The site on the RRM domain of tobacco eukaryotic translation initiation factor 3 subunit B poses an awkward chemical problem. A helix offers a few hydrophobic side chains among long, flexible lysines, and the loop beside it mixes a tyrosine and a leucine with charges of both signs. A binder, here a nanobody, has to cover the greasy parts without stranding the polar groups away from water.

Target sequence: NILVVDNLPVVPKEKFEKLEGVVRKIYSQLGVIKEDGLWMPVDPETHKTLGYCFIEYNTPQEAELSKEKTHGYKLDRSHIFAVNMFDD

Starting nanobody: QVQLQESGGGLVQAGGSLRLSCAVSGITISDYYMYWYRQAPGKQRELVAIILGNGNPLYADSAKGRFTISRDNTKNTVYLQMDNLKPEDTAVYYCNAWTADDDYWGQGTQVTVSS

All structures and effects on binding here are a model's predictions, presumably reasonable but not measured. Numbering runs sequentially along each chain and follows no antibody scheme.

At the start, the nanobody's CDR3 sits against Lys15, Lys18 and Leu19 on the target helix. CDR2 spans from Val22, Lys25 and Ile26 on that helix to Tyr73 and Lys74 in the target loop, and CDR1 meets the loop at Leu75, Asp76 and Arg77. Each variant is made from the best design so far, which I'll call the baseline, and compared with it.

L52G removes a CDR2 side chain that rests against the target's Val22 and Tyr73. Honestly, the L52G mutant looks like a big step backward in predicted binding. The model can no longer place the nanobody reliably, so there are no new contacts to read. Glycine probably leaves a hole between the target's helix and loop, and it may also make CDR2 floppier.

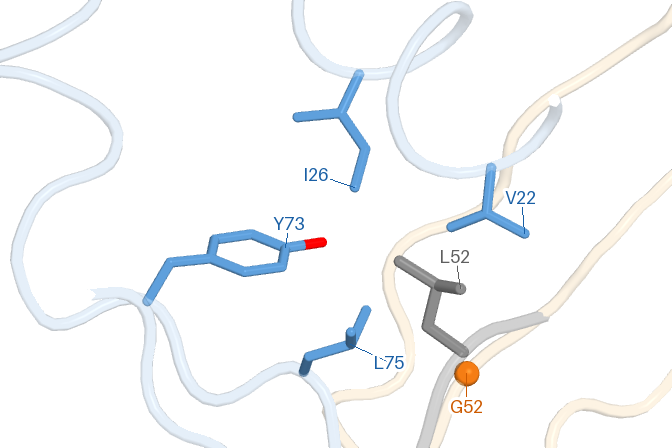
L52G overlaid on the baseline pose, with the old side chain in gray, the new residue in orange and target Val22, Ile26, Tyr73 and Leu75 in blue. Only one of the repeated predictions is pictured each time, with dashes for its possible hydrogen bonds; the text follows the consensus of the predictions, so the two can differ.

Y33P/N54A changes two loops at once. Binder Tyr33 lies against target Leu75 and Asp76 and hydrogen-bonds to the latter, while binder Asn54 bonds to Tyr73 and the Lys74 backbone. In the model, Y33P/N54A greatly weakens binding to the target. No dependable pose emerges. Proline may distort CDR1 and alanine cannot make the amide's hydrogen bonds, but their effects can't be separated.

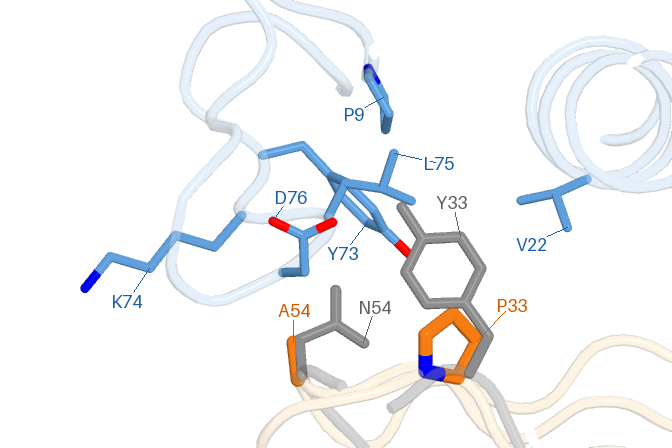
Y33P/N54A overlaid on the baseline pose, beside target Tyr73, Lys74, Leu75 and Asp76.

G53A adds a methyl group in CDR2, where glycine only grazes target Leu75. Predicted affinity for the G53A variant goes up. Ala53 now sits against target Asp76, so it plausibly fills a small gap, and it may also steady the turn by limiting backbone freedom. This becomes the baseline.

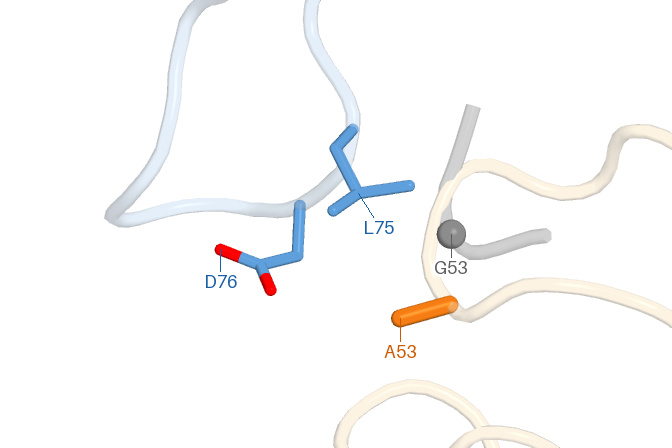
G53A with target Leu75 and Asp76.

D102W replaces a CDR3 aspartate whose backbone hydrogen-bonds to target Lys15. The modelled grip of the D102W variant on the target loosens. That bond survives, and binder Asp31 gains contacts with target Lys74 and Arg77, but binder Tyr33 lets go of Asp76 and Tyr35 leaves Lys18. The bulky ring may shift the whole nanobody, and losing a negative charge near lysines could add to the cost.

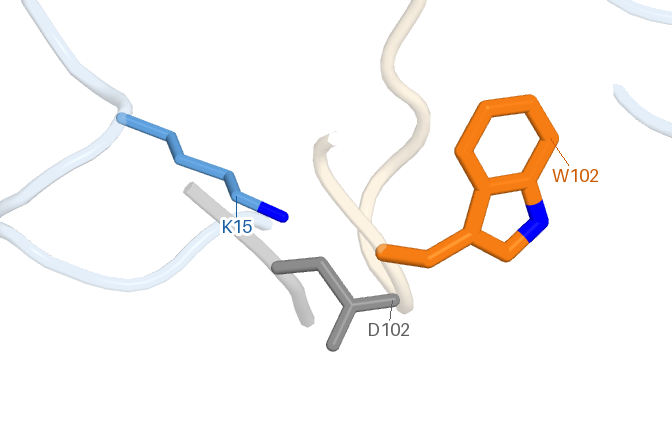
D102W with target Lys15.

L58D puts a carboxylate where the binder's leucine touches Val22, Lys25 and Ile26 of the target helix. Honestly, the L58D mutant looks like a major step backward in the prediction. The complex becomes too uncertain to interpret. An acid near Lys25 sounds attractive, but the leucine covers mostly hydrocarbon, and burying a charge there is probably expensive.

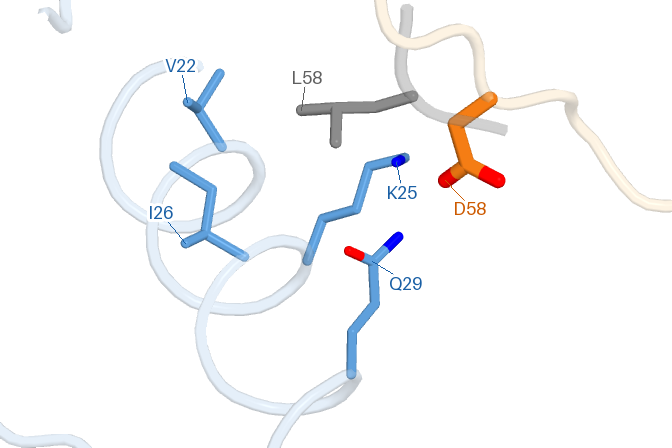
L58D with target Val22, Lys25, Ile26 and Gln29.

N54I/A100E alters binder Asn54, which in this baseline bonds to target Tyr73 and the backbone of Lys74 and Leu75, and binder Ala100, whose backbone bonds to Lys15. As computed, the pair sharply weakens binding. The nanobody finds no convincing position. I suspect the lost amide, since isoleucine's side chain cannot hydrogen-bond, but the glutamate isn't tested alone.

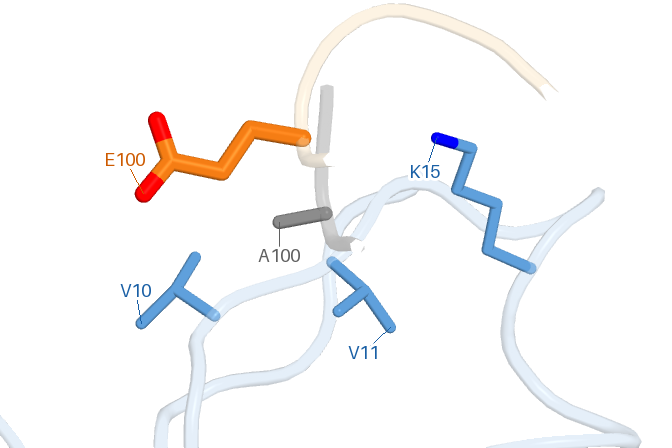
A100E overlaid on the baseline pose, near target Val10, Val11 and Lys15.

W98Q swaps out the CDR3 tryptophan lying across target Lys15, Lys18 and Leu19. Predicted affinity for the W98Q variant goes down steeply, and the model loses track of how the proteins fit together. Lysine is charged only at its tip, so lysine stems and a leucine can form a good bed for an indole. Glutamine is presumably too small and polar to cover it.

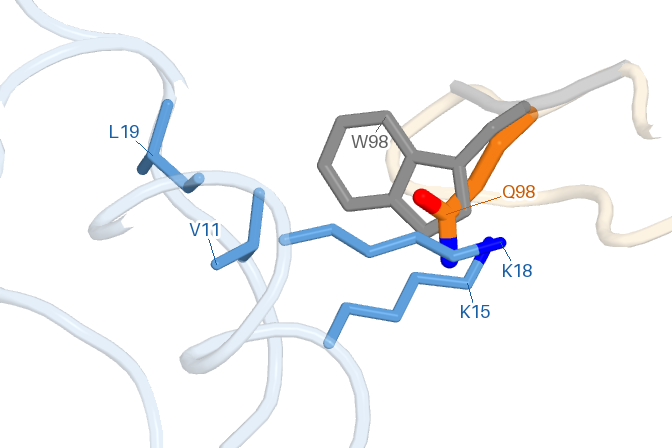
W98Q overlaid on the baseline pose, with target Val11, Lys15, Lys18 and Leu19.

L52R/L58K makes two binder leucines positive. Both touch target Val22, and Leu58 also reaches Lys25 and Ile26. The predicted grip of this variant loosens drastically, leaving no trustworthy arrangement to inspect. The likely trouble is charge on a hydrophobic patch, compounded by repulsion from the helix's lysines, though either mutation could dominate.

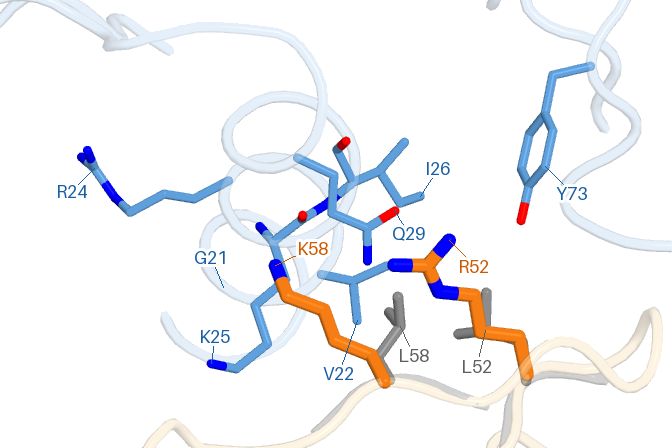
L52R/L58K overlaid on the baseline pose, with target Val22, Arg24, Lys25, Ile26 and Tyr73.

N54Y puts an aromatic ring in place of the binder amide that bonds to target Tyr73 and the loop backbone. Honestly, the N54Y mutant looks like a step backward for predicted affinity. Tyr54 leans on target Lys74, Asp76 and Arg77 but makes none of the old hydrogen bonds, and the new surface contact apparently doesn't repay them.

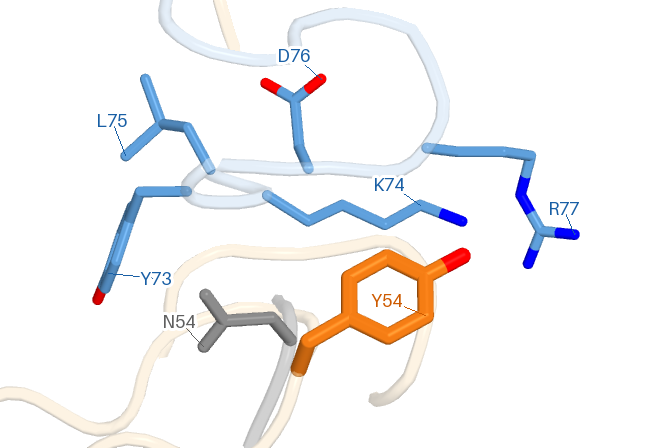
N54Y with the target loop from Tyr73 to Arg77.

Y33R/N56W replaces the binder tyrosine on target Leu75 and Asp76, along with the asparagine at 56 that hydrogen-bonds to Tyr73. The combination is predicted to weaken binding severely. With no reliable pose, I can only guess that tryptophan crowds Tyr73 or that arginine sits badly beside Leu75.

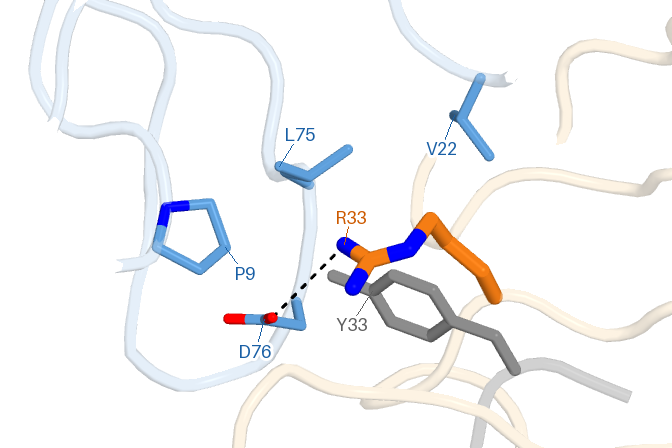
Y33R with target Pro9, Val22, Leu75 and Asp76.

Y33S shrinks that same tyrosine, giving up its ring against target Leu75 and its bond to Asp76. Predicted affinity for the Y33S variant goes up. Ser33 hydrogen-bonds to the Leu75 backbone through both its own backbone and its hydroxyl, and binder Asp31 gains a backbone bond with Arg77. On the helix, binder Tyr35 moves from Lys18 to Val22, while Tyr37 and Leu47 lose their lysine contacts. A smaller residue seems to let the two main chains come together. Y33S joins G53A in the baseline.

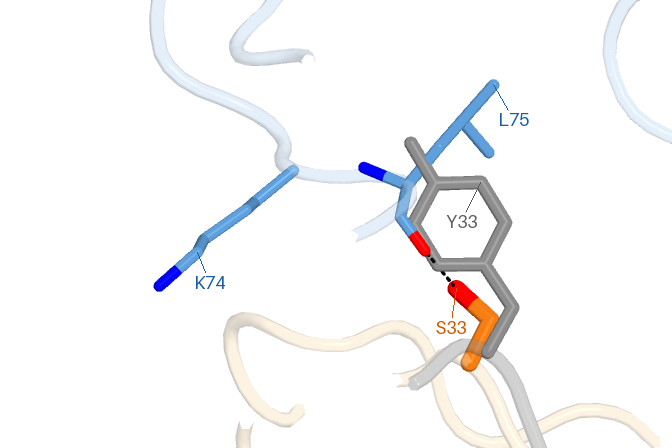
Y33S with target Lys74 and Leu75, the earlier binder overlaid on the new pose.

S33V/L52V removes the hydroxyl just bonded to target Leu75 and shortens the binder leucine now touching Ile26 and Tyr73. The computed grip of the S33V/L52V variant tightens. Both valines contact Leu75, Val52 keeps Tyr73, and binder Tyr35, Tyr37 and Leu47 regain the helix lysines, although CDR2 gives up some hydrogen bonding to the Lys74 backbone. Compact hydrophobic residues may let the nanobody seat on loop and helix together, but neither valine can take the credit alone. Both are carried forward.

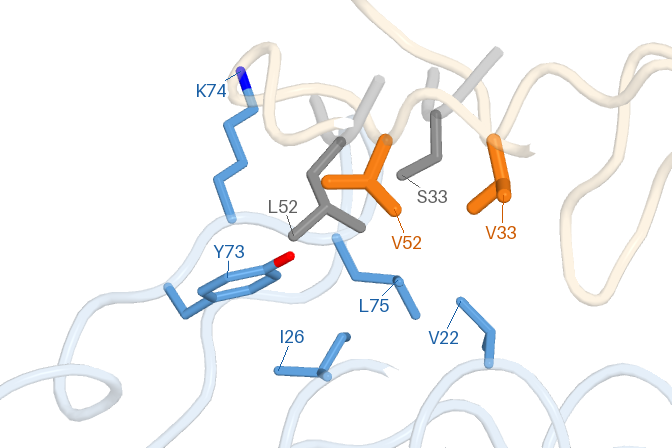
S33V/L52V with target Val22, Ile26, Tyr73, Lys74 and Leu75.

A53L/D103E enlarges binder Ala53, which touches target Lys74 and Asp76 and bonds to the Leu75 backbone, and lengthens the CDR3 acid paired with Lys18. In the model, A53L/D103E weakens binding a great deal. The salt bridge persists and Leu53 actually adds loop contacts, but binder Asp31 loses its backbone bond to Arg77, and Asn54 and Asn56 lose contacts with Tyr73. Leucine may wedge its neighbours away, though the glutamate could contribute too.

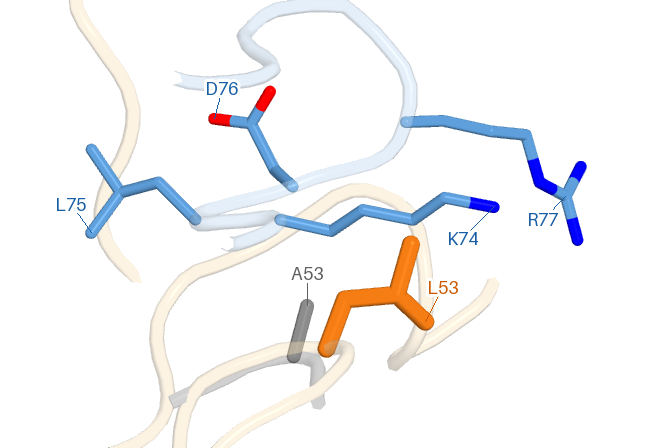
A53L with target Lys74, Leu75, Asp76 and Arg77.

N54F replaces a binder asparagine that now nestles against target Tyr73 and Lys74, with a main-chain bond to the latter. Honestly, the N54F mutant looks like a large step backward in the model. Phe54 keeps the Lys74 contacts but not Tyr73. Binder Asn56 trades its side-chain bond and packing with Tyr73 for a backbone bond, and Ile50 comes off target Val22. The ring probably disturbs how CDR2 fits around Tyr73.

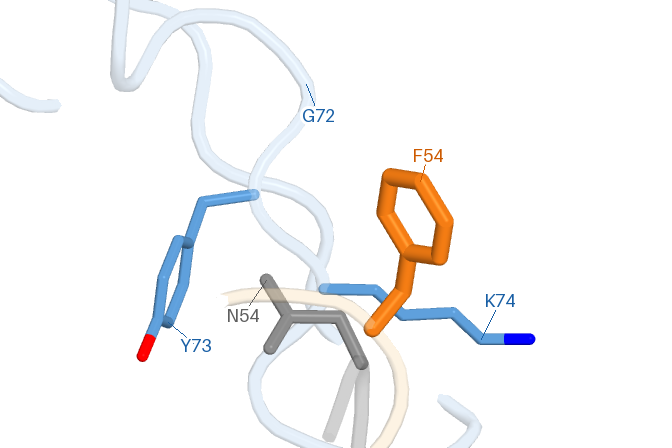
N54F with target Gly72, Tyr73 and Lys74.

D101M changes a CDR3 aspartate that only brushes target Lys15. As computed, D101M leaves binding about as it is. Methionine makes equally little contact, which suggests that this side chain mostly faces solvent. The baseline keeps Asp101.

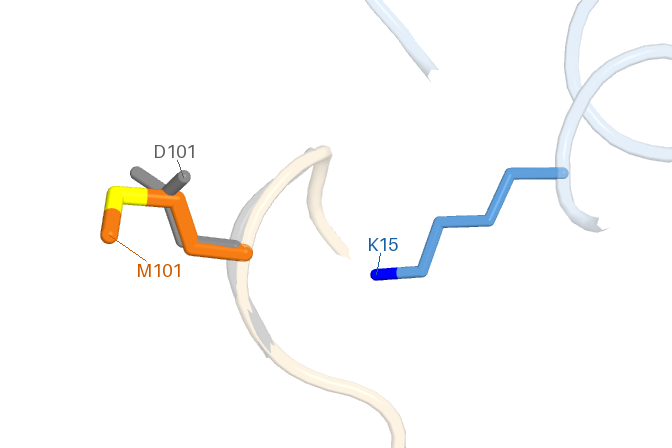
D101M with target Lys15.

L58R puts a positive charge where the binder's leucine now lies along target Lys25, Ile26 and Gln29. Predicted affinity for the L58R variant goes far down, and the model cannot settle on a complex. Since aspartate also fares badly here, the common cause is probably the loss of hydrophobic cover, whichever charge replaces it.

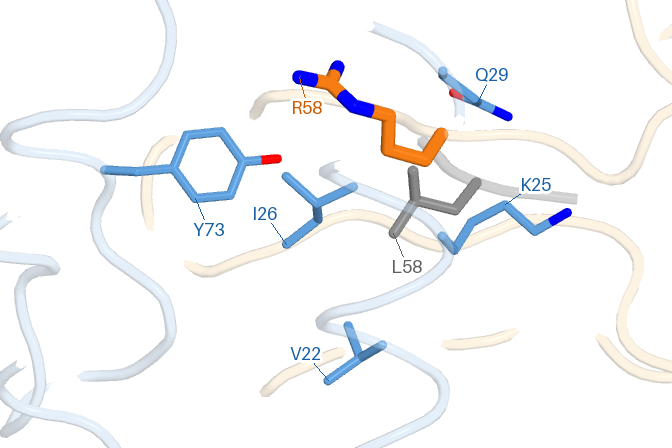
L58R with target Val22, Lys25, Ile26, Gln29 and Tyr73.

N54S offers a smaller polar group in place of the binder asparagine against target Tyr73 and Lys74. The expected grip of the N54S variant loosens. Ser54 and Ala53 both add hydrogen bonds to the Lys74 backbone, yet serine doesn't touch Tyr73, and binder Asn56 loses its bond to that tyrosine. Holding Tyr73 seems to matter more than the extra backbone bonds.

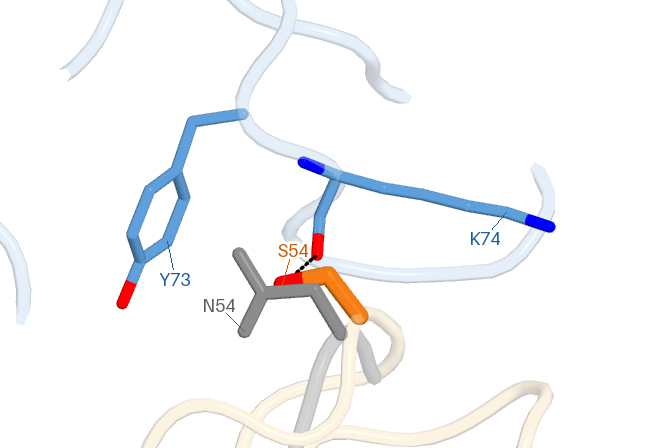
N54S with target Tyr73 and Lys74.

L58I/D102R rebranches the binder leucine on target Lys25, Ile26 and Gln29, and reverses the charge of the residue whose backbone bonds to Lys15. Honestly, this mutant looks like a big step backward in predicted binding. Ile58 misses Gln29, binder Tyr59 loses its backbone bond to Lys25, and Asn54 slips off Tyr73. Arg102 keeps its backbone bond but brings positive charge near Lys15. Shape, repulsion or both could be responsible.

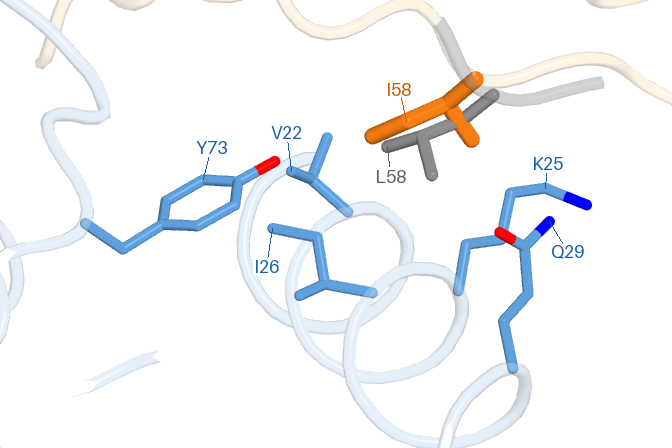
L58I with target Val22, Lys25, Ile26, Gln29 and Tyr73.

The best design overall carries Y33V/L52V/G53A relative to the start. It is predicted to bind far better than the starting nanobody, and its interface is modelled with confidence.

Final sequence: QVQLQESGGGLVQAGGSLRLSCAVSGITISDYVMYWYRQAPGKQRELVAIIVANGNPLYADSAKGRFTISRDNTKNTVYLQMDNLKPEDTAVYYCNAWTADDDYWGQGTQVTVSS

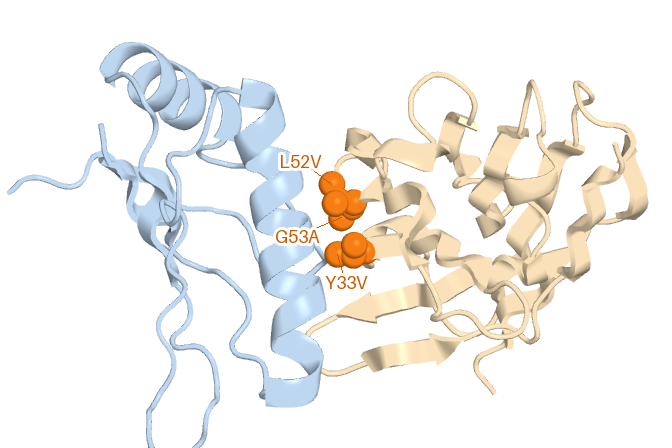
The whole final complex, with the target in pale blue, the binder in pale orange and the side chains that differ from the start as orange spheres.

Along the target helix, the predictions favor hydrophobic cover with polar partners for the lysine tips. Keep a large aromatic at binder position 98, where tryptophan spans target Val11, Lys15, Lys18 and Leu19, and keep leucine at 58 against Lys25, Ile26 and Gln29. Around them, the CDR3 backbone holds target Lys15, while binder Asn96 and Asp103 engage Lys18.

At the target loop, the predictions favor compact residues that allow main chain to meet main chain. That means a small side chain at binder position 33, best as valine together with valine at 52, and alanine at 53. Asparagine beats every replacement tried at 54, and several poorer variants share the loss of the side-chain bond from binder Asn56 to target Tyr73.

Avoid charge at binder position 58, glycine at 52, rings at 54 and tryptophan at 102. Leucine at 53 and arginine at 52 or 102 are suspect, though they appear only in paired mutations, while position 101 tolerates methionine. Above all, judge a new contact by what it displaces, because several variants here gain contacts and still lose predicted affinity.